Antibody variants against a SpoVG family protein

Target, a SpoVG family protein from Acidobacteriota: MQTTTQGDTLIVKISPNDAGNPPGKLADAELHFAEGPLSGLKMIGFAIWERRGGGGRNVTFPARQYSVNGERRSFALLRPIVDTNAQERVRDLILQAYAVHEAAL

Starting antibody Fv: VH: QVQLVQSGAEVKKPGSSVKVSCKASGYIFVSYIIHWVRQAPGQGLEWMGEISLALGTKDYNQRFKGRVTITADESTSTAYMELSSLRSEDTAVYYCARSGFYGPSPFDIWGQGTLVTVSS VL: DIVMTQTPLSLSVTPGQPASISCRSSQSLLYRKGINALHWYLQKPGQSPQLLIYEASKRFSGVPDRFSGSGSGTDFTLKISRVEAEDVGVYYCMQTFGGPITFGQGTKLEIK

This is the structural model for those sequences.
């Protein structure tokens, strides 16, 4: 289990997908909260993915599934209140943590 | 039941645009990539581009870049492909297909195809 | 772009006899952890393509076991152990290793 630290209040923990299944999943990630009322808690279920042929990376957030008129839908559990850039900041933090992990190999 | 249902056949004049829809059902739409593939009469298959809501990405075959716009509407589980500046050579059946959003995933489900005929 | 070359382009087979189709790529399709990003499709007359074999050798759900795939890197083969009338159509290989996604030219299989 490998741990990387990003910032004072939020720690990203990277768990690489060494088995390679599914292909294209690079790692799972967790957010560990170091300060405030969430201190000592973690949020699990983030994953880091690559596009085919080295075409870039992105992060999927933990999500709930639900049904609307018999159709299955999904929404992220960590959502912006107002600032739509808030998820992008978390995504960038996780991607940076993975880049640090990858460089240390 | 997983399926992709496309809009009906269209006849267009050169220089105009066409927008084909692809309605997904039976699965979580945002969890898969939607691809667009065309097939001219008697010809092979040609990939046009893709959209991934899960990854927040689009990618286009450079051959079509500038003429093709791929969009999606999560609330209706529908993907769209718009081809502008139509020419007679764009006469083809246009397919949507889905894949997993990771790595080397195959296209496992295809729409029924939409014939677009471009003639003056 | 990764060029996919199929041979033969046309194949006429007596029912019950085997068939073999080759697909060659202009560069290796070996993805992470030894996965080959090569897939086989059948397009029956008047229909959409349907997945037969994915990742070079894995049979898709519902595909008869007379279909098999083999190969790695740049050279791949689809085999039909005993051709049946329902196997008529055009076979395509497709790579998902890199963008743009590309197909072979197709192999038309007919019953003799």
């Amino acid at each position: 289990m490998q741990t990387t630290t990003q910032g004072d209040t939020l720690i990203v923990k990277i768990s690489p997908n060494d088995a390679g299944n599914p292909p294209g999943k690079l790692a799972d990630a967790e957010l560990h909260f170091a300060e405030g009322p969430l201190s000592g808690l973690k949020m699990i279920g983030f994953a880091i993915w690559e596009r085919r042929g080295g075409g870039g990376r992105n992060v999927t957030f933990p999500a709930r599934q639900y049904s609307v008129n018999g159709e299955r839908r999904s929404f992220a559990l960590l959502r912006p209140i107002v600032d739509t850039n808030a998820q992008e900041r978390v995504r960038d933090l996780i991607l940076q943590a993975y880049a640090v992990h990858e460089a240390a190999l | 039941q997983v399926q992709l249902v496309q809009s009906g056949a269209e006849v267009k004049k050169p220089g105009s645009s066409v927008k084909v829809s692809c309605k997904a059902s039976g699965y979580i739409f945002v969890s898969y990539i939607i691809h667009w593939v065309r097939q001219a009469p008697g010809q092979g298959l040609e990939w046009m581009g893709e959209i991934s809501l899960a990854l927040g990405t689009k990618d286009y075959n450079q051959r079509f870049k500038g003429r093709v716009t791929i969009t999606a509407d999560e609330s209706t589980s529908t993907a769209y492909m718009e081809l502008s500046s139509l020419r007679s050579e764009d006469t083809a059946v246009y397919y949507c297909a889905r894949s997993g959003f990771y790595g080397p995933s195959p296209f496992d489900i295809w729409g029924q195809g939409t014939l677009v005929t471009v003639s003056s | 772009d990764i060029v996919m070359t199929q041979t033969p382009l046309s194949l006429s087979v007596t029912p019950g006899q085997p068939a073999s189709i080759s697909c060659r790529s202009s560069q290796s399709l070996l993805y992470r952890k030894g996965i080959n990003a090569l897939h086989w499709y059948l397009q029956k007359p008047g229909q959409s393509p349907q997945l037969l074999i994915y990742e070079a050798s894995k049979r898709f759900s519902g595909v008869p076991d007379r279909f098999s795939g083999s190969g790695s890197g740049t050279d791949f083969t689809l085999k039909i152990s005993r051709v049946e009338a329902e196997d008529v159509g055009v076979y395509y290989c497709m790579q998902t290793f890199g963008g743009p996604i590309t197909f072979g030219q197709g192999t038309k299989l007919e019953i003799k």

The target site spans a loop around Pro23, strand residues including Trp49, Glu50, Arg51, Asn58 and Thr60, a loop carrying Arg52, and the strand segment Glu71 to Ser74. Antibody residues are marked HC (heavy chain) or LC (light chain) and numbered sequentially along each chain; unmarked residues belong to the target.

All structures and effects are computed, not measured, with each effect coming from a comparison of predicted interface scores. Each step modifies the best design so far, called the reference.

What does HC Thr57→Trp / LC Lys33→Asn do?

Result: The predicted effect is neutral, and the start remains the reference. In CDR-H2, HC Trp57 keeps the contact with Arg51 and adds Asn58, against which HC Leu55 stops packing. In CDR-L1, LC Asn33 hydrogen-bonds to the backbone of Gly20 instead of Asp18. These exchanges may cancel out.

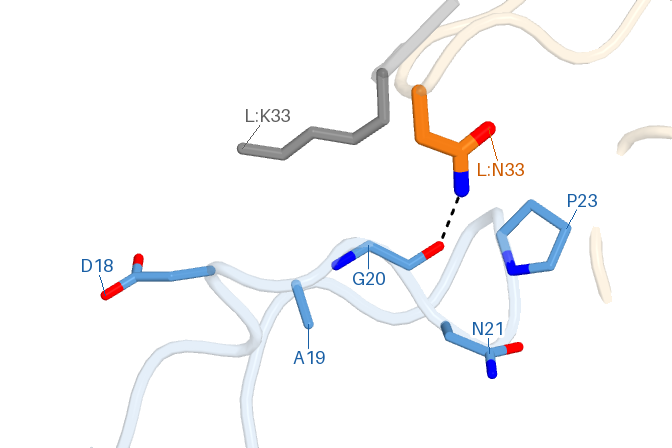
LC Lys33→Asn near Asp18 and Gly20, with the old side chain gray, the new one orange and target residues blue. Throughout, dashed lines are the polar contacts of just the one model drawn; the text counts only contacts that most of the models share.

How does HC Leu55→Phe / LC Gly99→Asp compare?

Result: It is superior by the score and becomes the reference. The CDR-H2 leucine packs only against Asn58, whereas the ring also reaches Glu50, Arg51, Gly56 and Arg57. In CDR-L3, LC Asp99 turns a marginal contact with Arg52 into a salt bridge. Broader packing, charge pairing or both could be responsible.

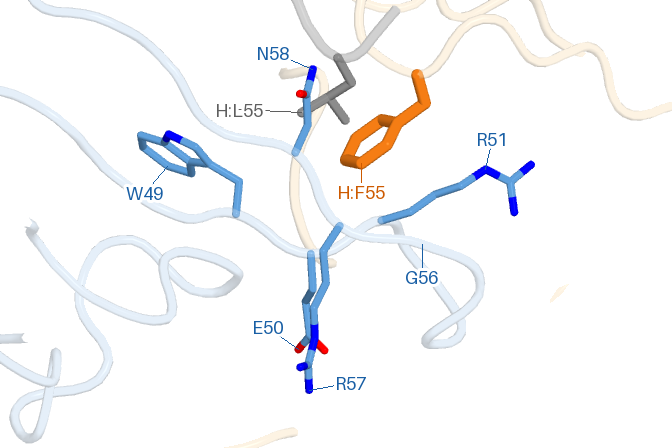
HC Leu55→Phe among Glu50, Arg51, Gly56, Arg57 and Asn58.

What follows from HC Phe101→Tyr / LC Arg32→Trp?

Result: The predicted effect is negative, so neither substitution is kept. In CDR-H3, HC Tyr101 lies against Trp49 and Thr60 as phenylalanine does. LC Trp32 gains packing on the Pro23 loop but trades a salt bridge with Glu50 for a hydrogen bond. The framework bridge from HC Lys23 to Glu71 also disappears, so lost charge pairing is a plausible cause.

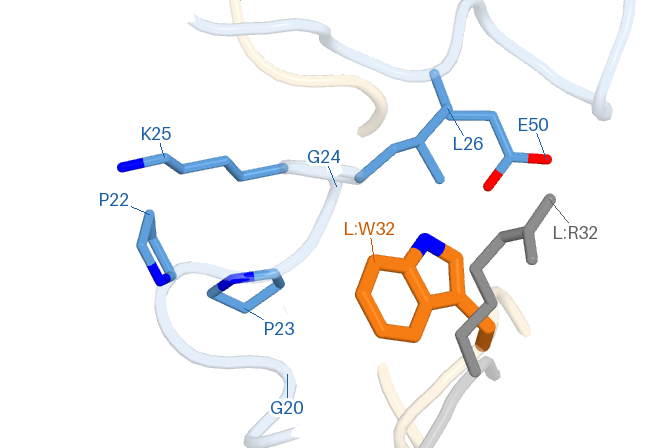
LC Arg32→Trp beside Gly20, Pro23, Gly24 and Glu50.

What about HC Val30→Ala / HC Phe55→Leu?

Result: The variant is about level with the reference, which stays. Neither residue at HC position 30, in CDR-H1, holds a steady contact. HC Leu55 covers less of the target but regains a backbone hydrogen bond to Asn58, while LC Asp99 adds a bridge to Arg51. This suggests that the aspartate supplies much of the earlier gain.

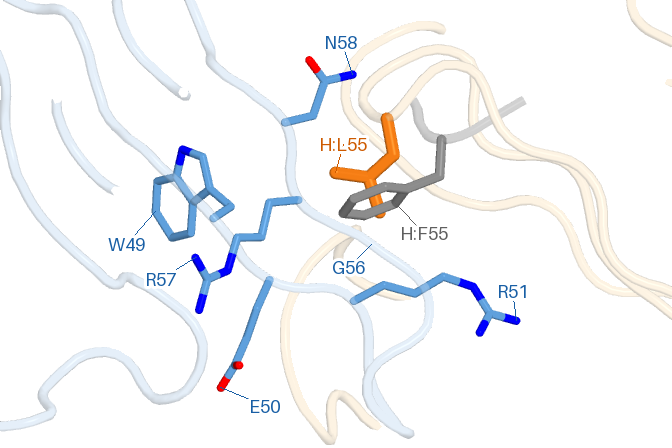
HC Phe55→Leu near Glu50, Arg51 and Asn58.

How does HC Gly103→Phe / LC Tyr31→Gly fare?

Result: The score is essentially unchanged, and the reference stands. HC Phe103 replaces a backbone hydrogen bond to Glu50 with packing against Glu50 and Arg52. Removing the LC Tyr31 side chain sacrifices its Pro23 contact and its hydrogen bond to Glu50. A gain in one loop may offset a loss in the other.

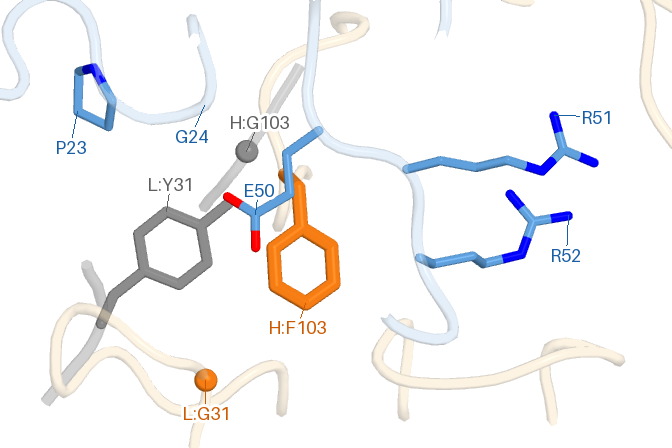
HC Gly103→Phe / LC Tyr31→Gly with Pro23, Glu50 and Arg52.

What happens with HC Tyr102→Ser / HC Gly103→Pro?

Result: The predicted effect is positive, and both substitutions carry forward. HC Ser102 retains the tyrosine's contacts with Pro22 and Trp49 and hydrogen-bonds to the Gly24 backbone. HC Pro103 gives up the backbone bond to Glu50 and rests against Gly24 and Glu50. HC Phe55 also shifts from Glu50 and Arg51 toward Thr60. Proline may stiffen CDR-H3 in a useful shape, though this step does not separate the two changes.

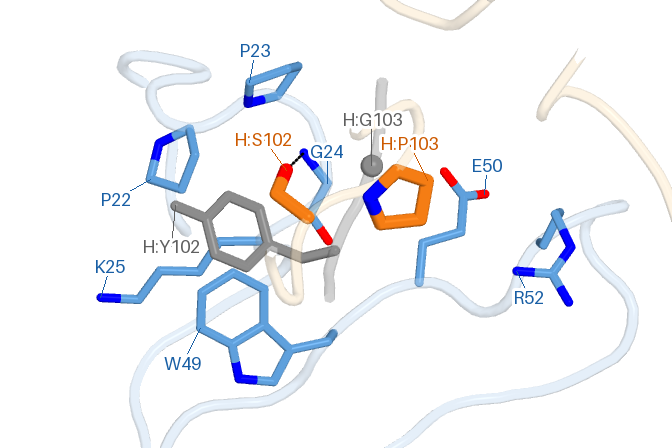
HC Tyr102→Ser / HC Gly103→Pro beside Pro22, Gly24, Trp49 and Glu50.

Where does HC Phe55→Thr / HC Gly56→Glu rank?

Result: It is far inferior by the score and is set aside. In the reference, HC Phe55 covers Trp49, Asn58 and Thr60, while HC Gly56 grazes Glu88 and Arg91. The variant cannot be placed reliably on the target, so its contacts offer no explanation. Losing the ring or bringing an acid near Glu88 could be costly.

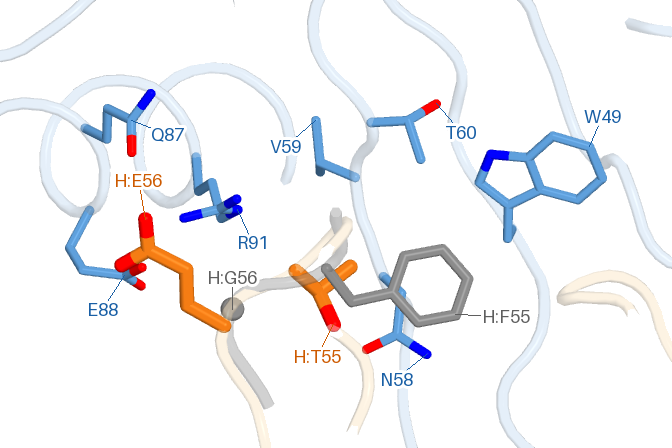
HC Phe55→Thr / HC Gly56→Glu overlaid on the reference pose, near Trp49, Asn58, Glu88 and Arg91.

What is the effect of HC Phe101→Val / LC Phe97→Met?

Result: The prediction is negative, leaving the reference in place. The shorter HC Val101 reaches Trp49 but no longer Thr60. In CDR-L3, LC Met97 loses the backbone hydrogen bond to Gly53. Either loss could matter.

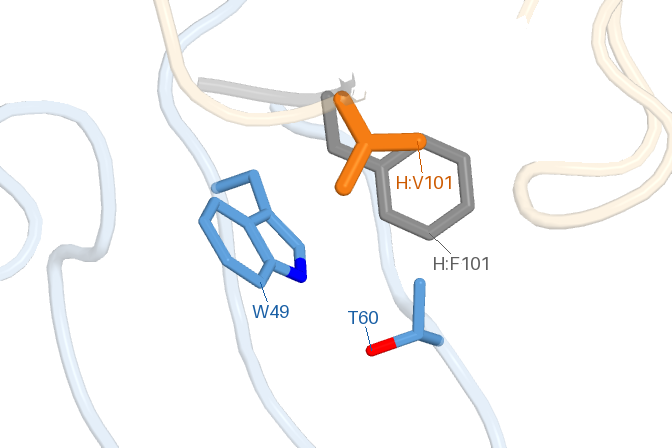
HC Phe101→Val beside Trp49 and Thr60.

And HC Pro104→Ile / LC Lys33→Asn?

Result: Superior by the score, this pair joins the reference. HC Ile104 packs against Pro23, which the proline only brushes, and HC Ser102 moves its hydrogen bond to the Pro23 backbone. LC Asn33 skims Ala19 and Gly20, where the lysine by now has no steady contact. A branched nonpolar side chain meeting the Pro23 ring seems the likelier contributor.

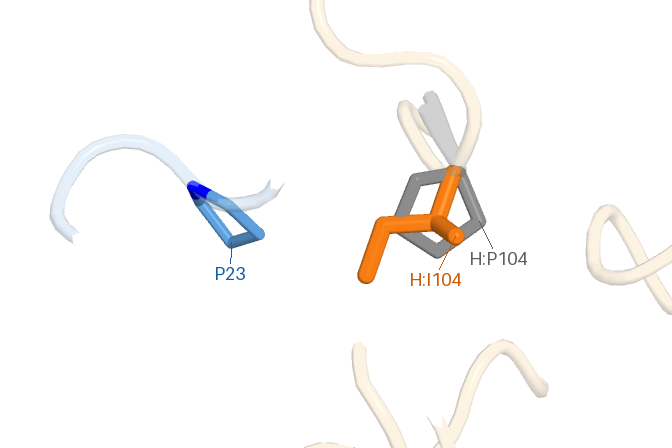
HC Pro104→Ile next to Pro23.

What comes of HC Phe55→Leu / HC Pro103→Tyr?

Result: The predicted effect is strongly negative, and both are dropped. HC Leu55 loses Val59, and HC Tyr103 exchanges Gly24 for Arg51. The bridge from LC Asp99 to Arg52 and the bond from LC Phe97 to Gly53 both vanish. Since leucine is tolerated in an earlier background, replacing the proline may be what unsettles these neighbors.

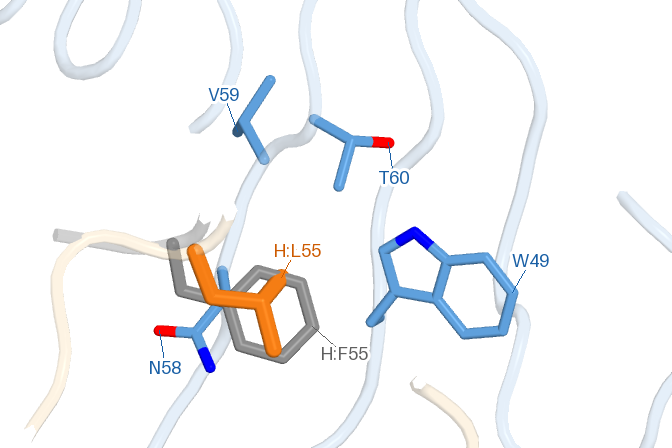
HC Phe55→Leu with Trp49, Asn58, Val59 and Thr60.

How does HC Asp59→Ile / LC Glu55→Asp score?

Result: It roughly ties with the reference and is not adopted. HC Ile59 forfeits a salt bridge with Arg51, and LC Asp55, in CDR-L2, loses a faint contact with Pro23. That particular bridge appears dispensable.

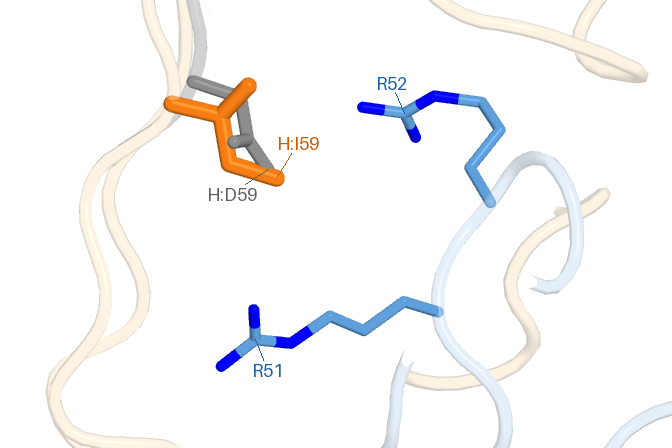
HC Asp59→Ile near Arg51 and Arg52.

What does HC Pro103→Trp / LC Asp99→Gln bring?

Result: A large negative effect is predicted, so the reference holds. HC Trp103 makes contacts from Glu50 to Arg52, including hydrogen bonds, but leaves Gly24, as does LC Tyr31. Uncharged LC Gln99 cannot keep the Arg52 salt bridge. The new contacts apparently fail to replace what proline and aspartate provide.

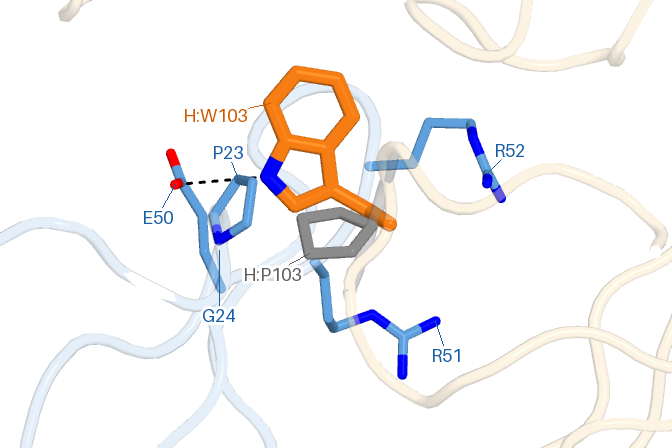
HC Pro103→Trp among Gly24, Glu50, Arg51 and Arg52.

How does LC Asn33→Gln / LC Phe97→Gly turn out?

Result: No appreciable change is predicted, and the reference is retained. LC Gln33, like the asparagine, only grazes Gly20. LC Gly97 loses the backbone bond to Gly53 at no evident cost, which points to HC Val101 as the likelier liability in its earlier pairing.

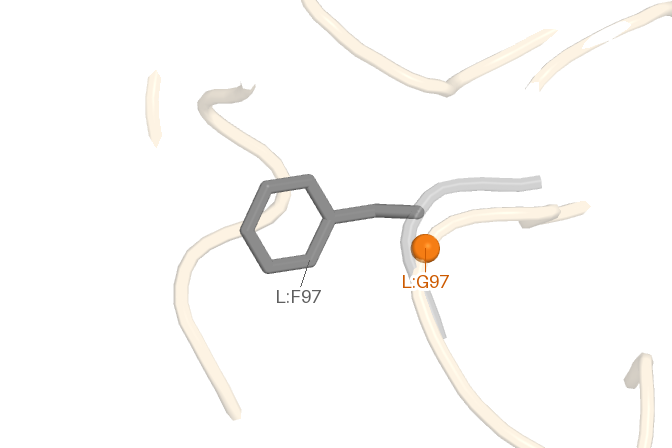
LC Phe97→Gly, with no target residue close enough to be drawn.

What about LC Asn33→Thr / LC Ile101→Trp?

Result: By the score, the variant is far inferior and is discarded. LC Thr33 stays peripheral. LC Trp101 contacts Arg52 as isoleucine does, while HC Trp47 newly meets that arginine and the Gly53 bond is lost. The contacts do not clearly explain so large a drop, though crowding around Arg52 is possible.

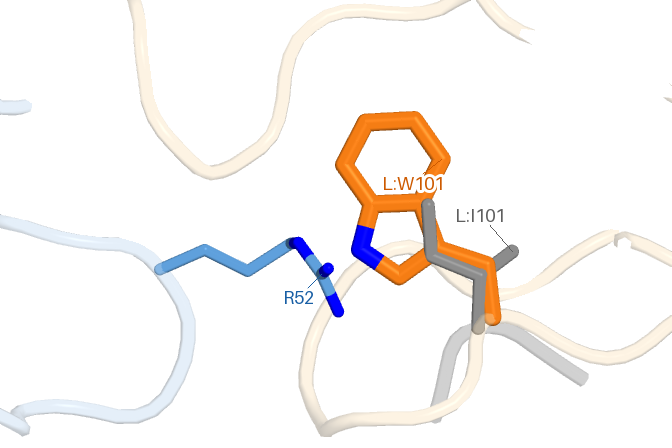
LC Ile101→Trp next to Arg52.

Where does HC Phe55→Met / LC Tyr31→Asn stand?

Result: Its predicted effect is strongly negative, and the reference is unchanged. HC Met55 keeps Trp49, Asn58 and Thr60, loses Val59 and gains a backbone hydrogen bond to Arg91. LC Asn31 gives up the tyrosine's packing against Pro23 and Gly24 and its bond to Glu50. Each ring is removed in an earlier neutral step, so the cost probably depends on the background or on losing both.

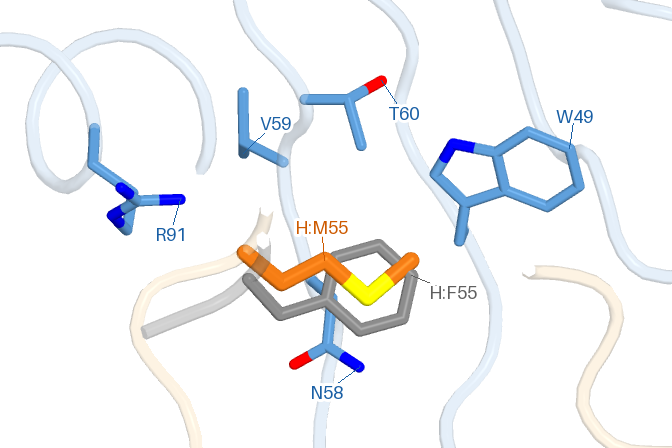
HC Phe55→Met with Trp49, Asn58, Val59, Thr60 and Arg91.

The best design overall carries HC Leu55→Phe / HC Tyr102→Ser / HC Gly103→Pro / HC Pro104→Ile / LC Lys33→Asn / LC Gly99→Asp. It is far superior to the start by the score, and its interface is predicted with confidence.

Final sequence: VH: QVQLVQSGAEVKKPGSSVKVSCKASGYIFVSYIIHWVRQAPGQGLEWMGEISLAFGTKDYNQRFKGRVTITADESTSTAYMELSSLRSEDTAVYYCARSGFSPISPFDIWGQGTLVTVSS VL: DIVMTQTPLSLSVTPGQPASISCRSSQSLLYRNGINALHWYLQKPGQSPQLLIYEASKRFSGVPDRFSGSGSGTDFTLKISRVEAEDVGVYYCMQTFGDPITFGQGTKLEIK

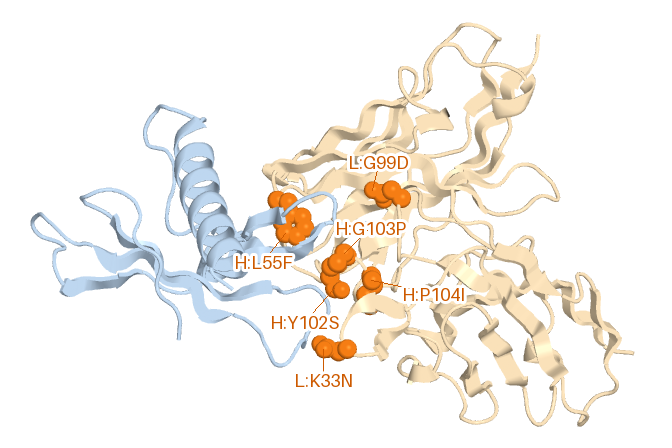
The final complex, with the target pale blue, the antibody pale orange and side chains that differ from the start as orange spheres.

What does this target want from a binder? The predictions favor phenylalanines at HC 55 and HC 101 over the strand surface around Trp49 and Thr60. For the Pro23 loop, they favor a small hydrogen-bonding serine, a rigid proline and a nonpolar isoleucine at HC 102 to 104, alongside LC Tyr31. They also favor complementary charges: LC Arg32 facing Glu50, and LC Asp99 facing Arg52, which also pairs with HC Glu50 and rests on LC Ile101. HC Lys23, HC Ile28 and HC Ser75 engage the Glu71 strand, but their preferences are untested.

LC 33, LC 97 and HC 59 appear more permissive. With the caution that every substitution is scored in a pair, the predictions disfavor large aromatics in place of HC Pro103 or LC Ile101, a shorter side chain at HC 101, threonine and glutamate together at HC 55 and 56, losing the rings at both HC 55 and LC 31, and removing the charge at LC 32 or LC 99.